Antibody replacements at the active-site face of thioredoxin

An exposed tryptophan stood out on this face of thioredoxin, just ahead of the Cys-Gly-Pro-Cys motif that the protein uses for disulfide exchange. The binder was an antibody Fv.

Target: MTSASSGSSTVAVTDDSFSQDVLSSSTPVLVDFWATWCGPCKMVAPVLEEIAGEKAGELTVAKLDVDANPATARDFQVVSIPTLIVFKDGAPVKRIVGAKGKAALLRELNEVL

Starting design: VH: EVQLQQSGAELVKPGASVKLSCTASGFTSTYAIYHWVKQRPEQGLEWIGRIDASNGKTKYDPKFQGKATITADTSSNSAYLQLSSLTSEDTAVYYCSRKDFQGTLAYWGQGTLVTVSA VL: DIQMTQSPSSLSASLGGKVTITCKASQDVDFNLAWYQHKPGKGPRLLIHYIIFLQPGIPSRFSGSGSGRDYSFSISNLEPEDIATYYCLQWEDLLTFGGGTKLEIK

Predicted starting complex, target first:
Amino acid sequence: MTSASSGSSTVAVTDDSFSQDVLSSSTPVLVDFWATWCGPCKMVAPVLEEIAGEKAGELTVAKLDVDANPATARDFQVVSIPTLIVFKDGAPVKRIVGAKGKAALLRELNEVL
Amino acid sequence: EVQLQQSGAELVKPGASVKLSCTASGFTSTYAIYHWVKQRPEQGLEWIGRIDASNGKTKYDPKFQGKATITADTSSNSAYLQLSSLTSEDTAVYYCSRKDFQGTLAYWGQGTLVTVSA
Amino acid sequence: DIQMTQSPSSLSASLGGKVTITCKASQDVDFNLAWYQHKPGKGPRLLIHYIIFLQPGIPSRFSGSGSGRDYSFSISNLEPEDIATYYCLQWEDLLTFGGGTKLEIK
Repeated sequence: MTSASSGSSTVAVTDDSFSQDVLSSSTPVLVDFWATWCGPCKMVAPVLEEIAGEKAGELTVAKLDVDANPATARDFQVVSIPTLIVFKDGAPVKRIVGAKGKAALLRELNEVL
Repeated sequence: EVQLQQSGAELVKPGASVKLSCTASGFTSTYAIYHWVKQRPEQGLEWIGRIDASNGKTKYDPKFQGKATITADTSSNSAYLQLSSLTSEDTAVYYCSRKDFQGTLAYWGQGTLVTVSA
Repeated sequence: DIQMTQSPSSLSASLGGKVTITCKASQDVDFNLAWYQHKPGKGPRLLIHYIIFLQPGIPSRFSGSGSGRDYSFSISNLEPEDIATYYCLQWEDLLTFGGGTKLEIK
């Protein structure tokens, strides 16, 4: 599985790619559930780019558009956005609901990385 | 159209209990977190607590521990606020609220006036 | 628990004018701050959430700003329907409303 293309440290995932890109990943994956109409999601996006760059090789940061990919959002009971879920060894191990700043996100992530 | 409809005004005596209801309609999801908020006459808004209707778990402001009990019934899309051992301090309008998909309290009922009078 | 100090407690302004209301939190509330309008006989109305984002249907003359512990809310081009009490709300730790600001238009 290859990392994000140039210009971004995060990768897009879809209903079709989720099992391969997230559940079968050899590194932990933080999945950002978002939508284009979600203002708070856009507030969190640059924070996630920073974290993805800083934790390259330790953590993959993925983004899933819930409008385009409703099956995965439903399967993991995403009932509000932004919601971040950390997947490790194919299982969800952490759920962070709502927009959070970088320090708060790092504290949550360090608990499971 | 989404709506939270609250039960009608209550006139109750000191020492009694009262149970207020809040019924949701028009929502597409049964997964809900309901909040209750108090406003005394000429006073501001105070958060009482919340309930996650999917699992029954509650959280309260410490000021309302022992005074308020929040319950929910997913089959009727309703949440309830019970107030015990009523005093004049409990005379207020009580609002229910439910969060939107972005996690903010966007939906509000019309309020229920509770008057505690000897 | 987080206290919200809202000021002023009341203010009076002219039609077409601009007012600014502030809330100061006792701790950083991250992005978890909203502004509400409340009129007697009705439930509170969410105007702005996550500090700056207007709810659908809310006019752009309402605005929010701030970060950390210091937050501001402004109404420009004041109209008669803006007579109300305004509250900030944080939900970083439990939920706490500011004390409210009663707006009169003279």

All structures, and every gain, loss or lack of change described here, were estimated by computation, not measured. Binder residues carry H: or L: for the heavy or light chain, target residues carry no prefix, and numbering is sequential along each chain.

At the start, the heavy chain covered Trp37 and the loop from Val79 to Ile81. The light chain covered helical Gly39, Pro40 and Met43 and the loop from Ala99 to Gly101, where L:Glu92 formed a salt bridge with Lys100.

The first design changed H:Lys99 to Glu, at a CDR-H3 position with no lasting target contact. The modelled interface improved, and this became the running best. The glutamate made no lasting contact either, although L:His49 now lay against Pro40. The benefit of reversing the charge was presumably indirect.

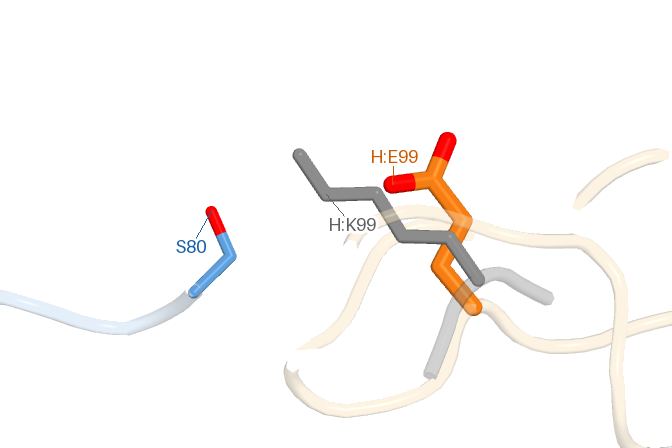
H:Lys99 to Glu near Ser80, with the old side chain gray, the new one orange and the target blue. These views use one predicted model apiece and draw its polar contacts as dashes; the text counts only contacts that most of the models share.

Next came H:Tyr31 to Phe, H:Phe101 to Gly and H:Gln102 to Asp together. The CDR-H1 tyrosine had touched Val79, and the glutamine Trp37, Cys38 and Pro40. The phenylalanine had covered Trp37 and Val79 through Ile81, with a backbone hydrogen bond to Ile81. The predicted effect was negative. The binder shifted: H:Phe31 met Val97, H:Gly101 bonded to Ser80, and H:Asp102 only grazed the target. Uncovering Trp37 may have contributed.

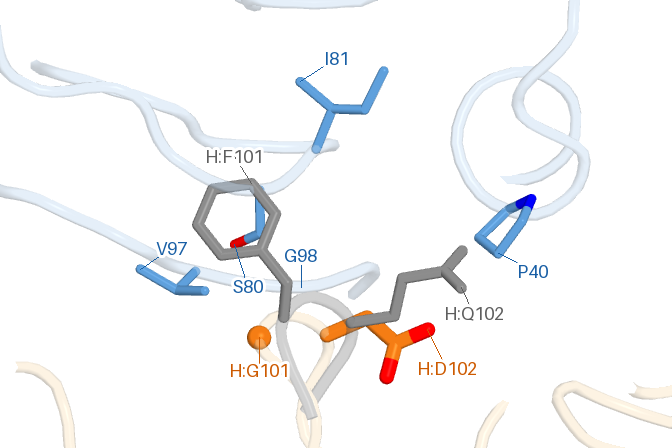
H:Phe101 to Gly and H:Gln102 to Asp, overlaid near Pro40, Ser80, Ile81 and Val97.

In CDR-L1, L:Asp30 to Leu replaced a hydrogen-bond partner of the Gly101 backbone. This design came out far behind in the prediction, with no reliable placement on the target. A leucine side chain cannot form that bond, which probably mattered.

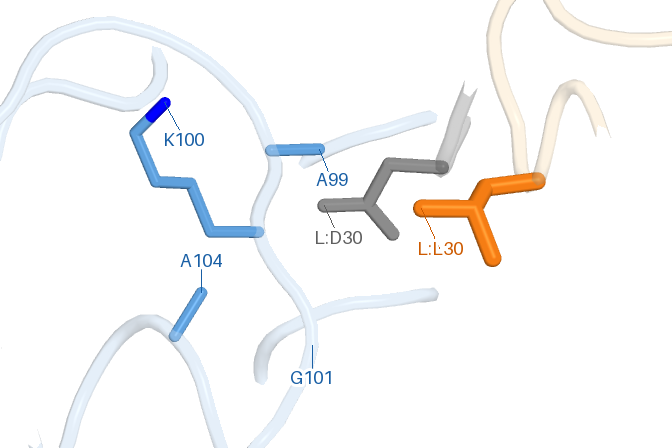
L:Asp30 to Leu beside Lys100 and Gly101.

The neighboring replacement, L:Phe31 to Lys, removed a ring that rested on Met43 and Ala99 through Gly101. The calculation strongly disfavored it and found no convincing complex. Lysine likely covered the methionine poorly while bringing positive charge toward Lys100.

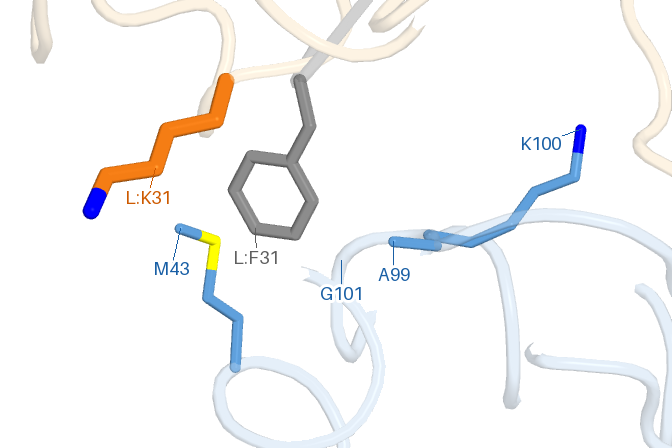
L:Phe31 to Lys near Met43, Ala99 and Lys100.

Another design combined H:Phe101 to Trp, L:Phe31 to Arg and L:Tyr50 to His. These rings had contacted, respectively, Trp37 and the Val79 loop, Met43 and the Ala99 loop, and Pro40 and Ala99. The modelled interface deteriorated sharply. The binding geometry became uncertain, and no single replacement could be blamed.

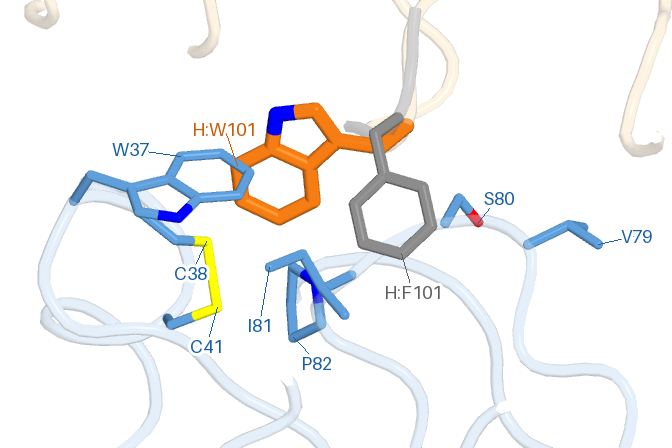
H:Phe101 to Trp, overlaid on the earlier pose near Trp37, Val79 and Ile81.

H:Tyr31 to Asn, H:Phe101 to Tyr and L:Asp30 to Thr together altered the contacts with Val79, the Trp37 and Ile81 region, and Gly101. The predicted effect was strongly negative, and no dependable pose emerged. Losing the aspartate might have sufficed, given the leucine result, but it was not isolated here.

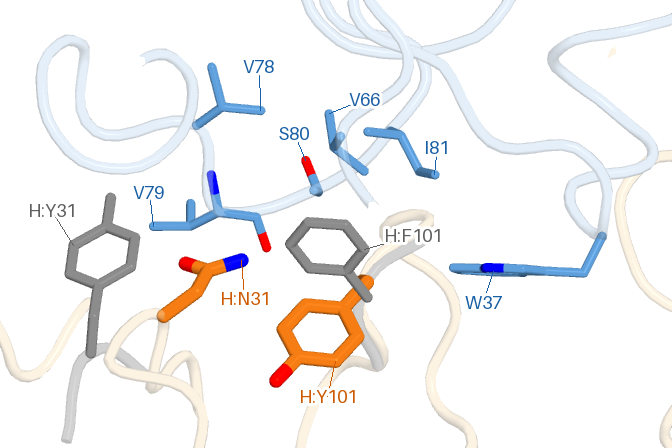
H:Phe101 to Tyr and H:Tyr31 to Asn, overlaid on the earlier pose near Trp37 and Val79.

In CDR-L2, L:Phe53 to Arg exchanged the ring lying over Gly39, Pro40 and Met43. It fell far behind in the prediction and could not be positioned with confidence. This nonpolar start of a helix probably suited a flat ring better than a flexible, charged side chain.

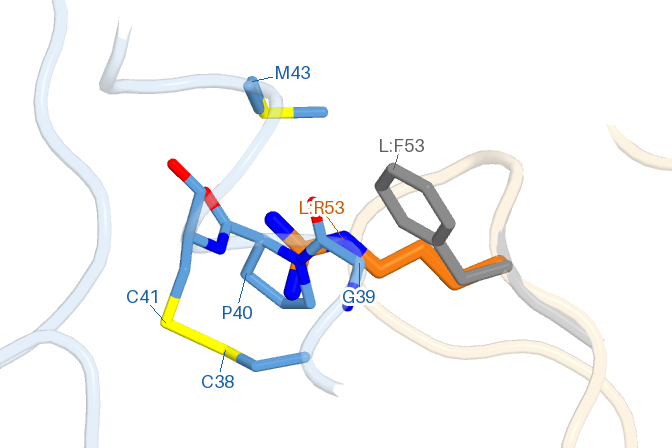
L:Phe53 to Arg, overlaid on the earlier pose near Gly39, Pro40 and Met43.

H:Ala106 to Val enlarged a CDR-H3 residue with no persistent target contact. The calculation disfavored the change. Valine also stayed clear of the target, so contacts did not explain the loss.

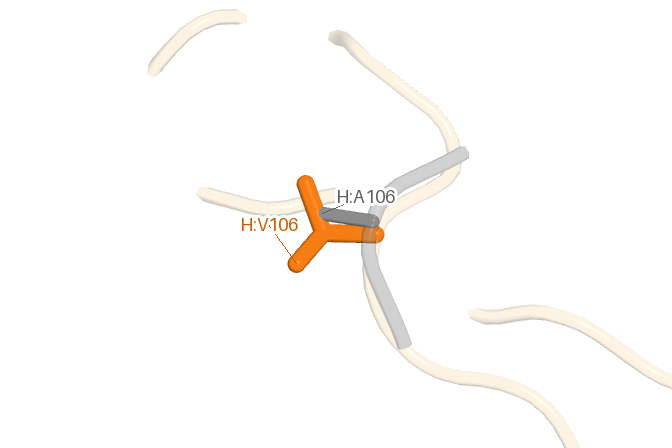
H:Ala106 to Val, with no target residue close enough to draw.

L:Asp30 to Tyr put an aromatic residue in place of the group bonded to Gly101. The modelled interface deteriorated greatly, leaving no trustworthy pose. Tyrosine can form hydrogen bonds, but its hydroxyl probably reached too far to stand in for the short carboxylate.

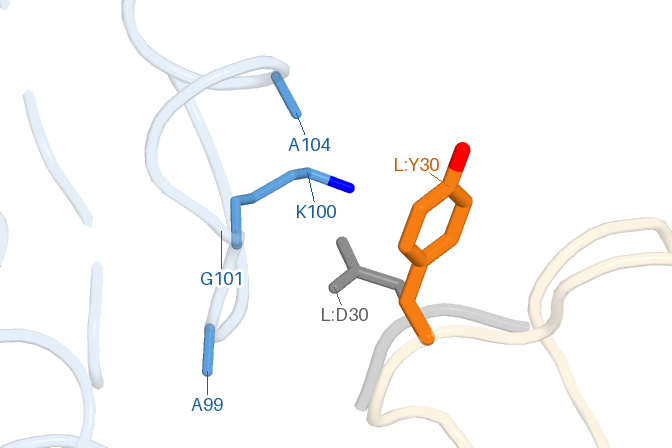
L:Asp30 to Tyr, overlaid on the earlier pose near Lys100 and Gly101.

In the framework, L:His49 to Ile replaced a ring touching Pro40. The predicted effect was heavily negative, and the complex was left unresolved. A branched side chain may have fitted against the proline less well than a planar one.

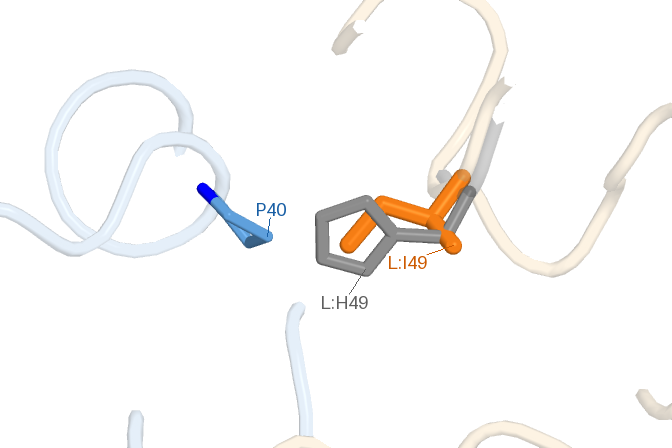
L:His49 to Ile beside Pro40.

L:Asp30 to Ser shortened the residue that bonded to Gly101 while keeping it polar. This design came out behind in the prediction. Serine only brushed Gly101, and L:His49 lost Pro40. Polarity alone seemed insufficient without the reach or charge of aspartate.

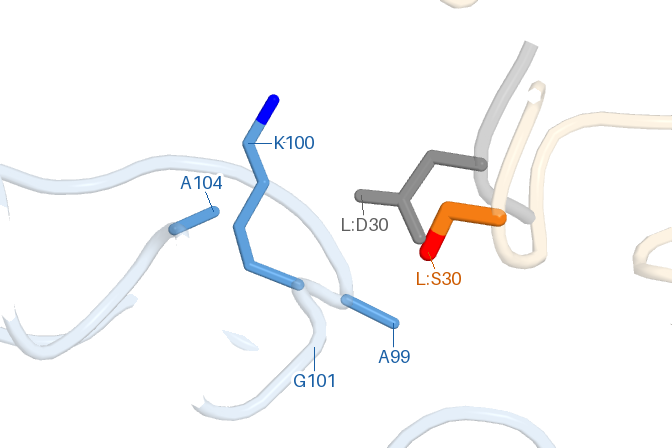
L:Asp30 to Ser near Lys100 and Gly101.

L:Phe31 to Tyr, L:Tyr50 to Ile and L:Phe53 to His jointly changed the rings around Pro40, Met43 and the Ala99 loop. The combination was strongly disfavored by the calculation. No credible arrangement resulted, perhaps because so much of the nonpolar packing was reshaped at once.

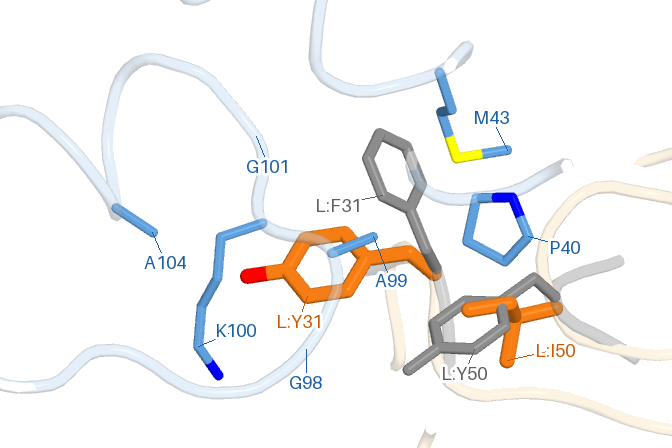
L:Phe31 to Tyr and L:Tyr50 to Ile, overlaid on the earlier pose near Pro40, Met43 and Ala99.

L:Tyr50 to Val, made alone, replaced the side chain spanning Pro40 and Ala99. The modelled interface deteriorated severely, and the binder's placement became doubtful. Valine was probably too short to bridge the helix and the loop.

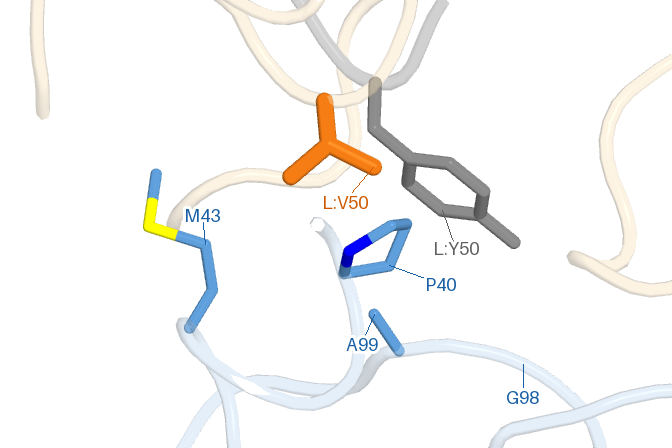
L:Tyr50 to Val near Pro40, Met43 and Ala99.

H:Phe101 to Lys changed the residue that covered Trp37 and Val79 through Ile81 and paired its backbone with Ile81. The predicted effect was positive, and the lysine joined H:Glu99 in the running best. The backbone hydrogen bond survived while the ring's packing disappeared. This suggested that the main chain mattered more than the ring, though the contacts did not show why lysine was preferred.

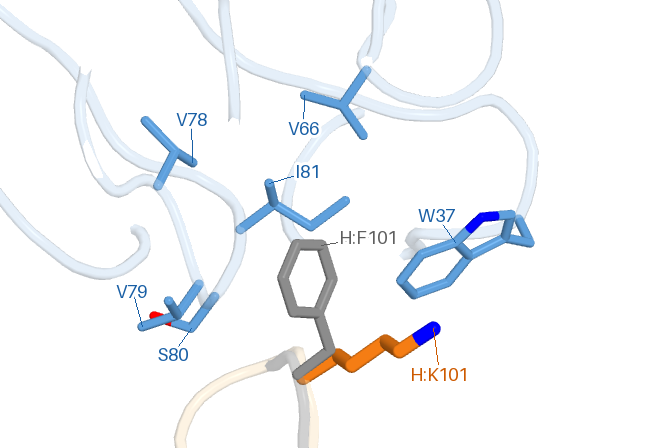
H:Phe101 to Lys near Trp37, Val79, Ser80 and Ile81.

L:Asp30 to Ser was then repeated on this background, where the aspartate touched Lys100 and bonded to Gly101. It came out far behind in the prediction. Serine again hardly reached Gly101, and the binder moved: H:Tyr31 left Val79 for Val97, H:Lys101 traded its Ile81 bond for one to Ser80, and H:Gln102 left Trp37. The aspartate apparently helped hold both chains in register.

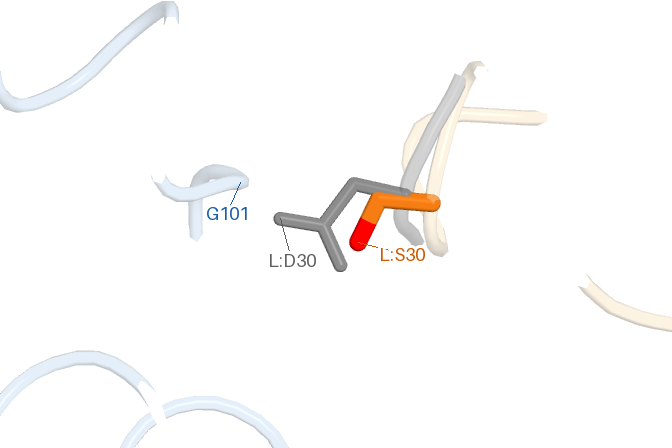
L:Asp30 to Ser, overlaid beside Gly101.

H:Gln102 to Trp enlarged the residue lying against Trp37, Cys38 and Pro40. The calculation strongly disfavored it, yielding no well-defined complex. The indole may have been too bulky for the space beside the active site.

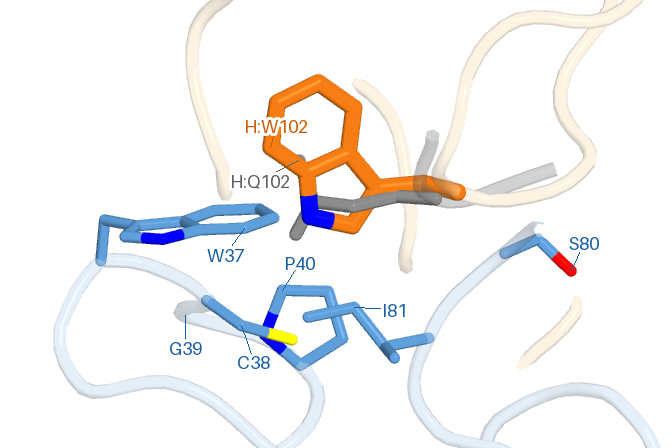
H:Gln102 to Trp near Trp37, Cys38 and Pro40.

H:Tyr31 to Phe, L:Tyr50 to Arg and L:Phe53 to Ala came together, affecting the contacts with Val79, with Pro40 and Ala99, and with Gly39, Pro40 and Met43. The predicted effect was very negative, with no secure pose. Removing both CDR-L2 rings was a plausible cause, in line with the single replacements there.

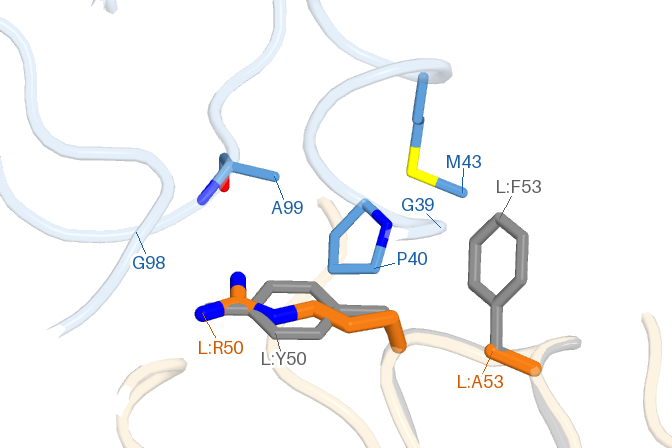
L:Tyr50 to Arg and L:Phe53 to Ala, overlaid on the earlier pose near Pro40, Met43 and Ala99.

A further design combined L:Asn32 to Arg, L:His49 to Phe and L:Ile52 to Val. The asparagine had only skimmed Ala99 and Lys100, the histidine had touched Pro40, and the isoleucine Met43. The modelled interface improved, and all three replacements were kept. L:Arg32 hydrogen-bonded to the backbones of Val97 and Ala99 and lay against Lys100 despite their like charges. L:Phe49 kept a ring on Pro40, while L:Val52 made no lasting contact.

Elsewhere, L:Tyr50 gained a bond to the Ala99 backbone, and L:Asp30 and L:Glu92 formed salt bridges with Lys100, perhaps offsetting the arginine's charge. H:Gln102 lost Pro40, and L:Phe31 lost Ala99. The new polar bonds plausibly outweighed these losses, but no replacement could be credited alone.

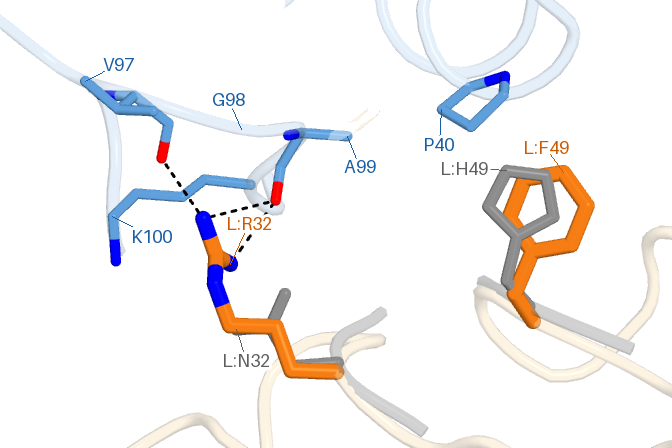
L:Asn32 to Arg and L:His49 to Phe near Pro40, Val97, Ala99 and Lys100.

That design was the best overall, carrying H:Glu99, H:Lys101, L:Arg32, L:Phe49 and L:Val52. It came out far ahead of the start in the prediction, with a confidently modelled interface.

Final design: VH: EVQLQQSGAELVKPGASVKLSCTASGFTSTYAIYHWVKQRPEQGLEWIGRIDASNGKTKYDPKFQGKATITADTSSNSAYLQLSSLTSEDTAVYYCSREDKQGTLAYWGQGTLVTVSA VL: DIQMTQSPSSLSASLGGKVTITCKASQDVDFRLAWYQHKPGKGPRLLIFYIVFLQPGIPSRFSGSGSGRDYSFSISNLEPEDIATYYCLQWEDLLTFGGGTKLEIK

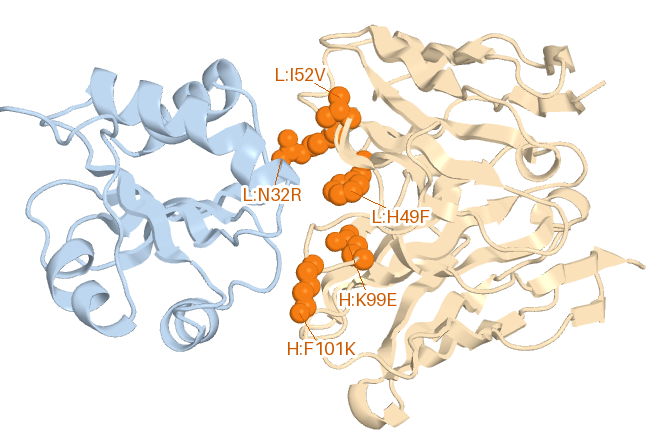
The final complex, with the target pale blue, the binder pale orange and the changed side chains as orange spheres.

For this target, the predictions favored aromatic rings at L:31, L:49, L:50 and L:53 around Pro40 and Met43. At the loop ending in Gly101, they favored L:Asp30 bonded to the backbone, and the best design added L:Arg32 as a backbone partner while retaining L:Glu92 against Lys100. On the heavy chain, they favored glutamate at H:99 and lysine at H:101, with its backbone bond to Ile81 intact. H:Gln102 remained beside Trp37, and H:Tyr31 on Val79. The changes to avoid, by these predictions, were replacing L:Asp30, exchanging the light-chain rings for charged or branched aliphatic side chains, and adding bulk at H:102 or H:106.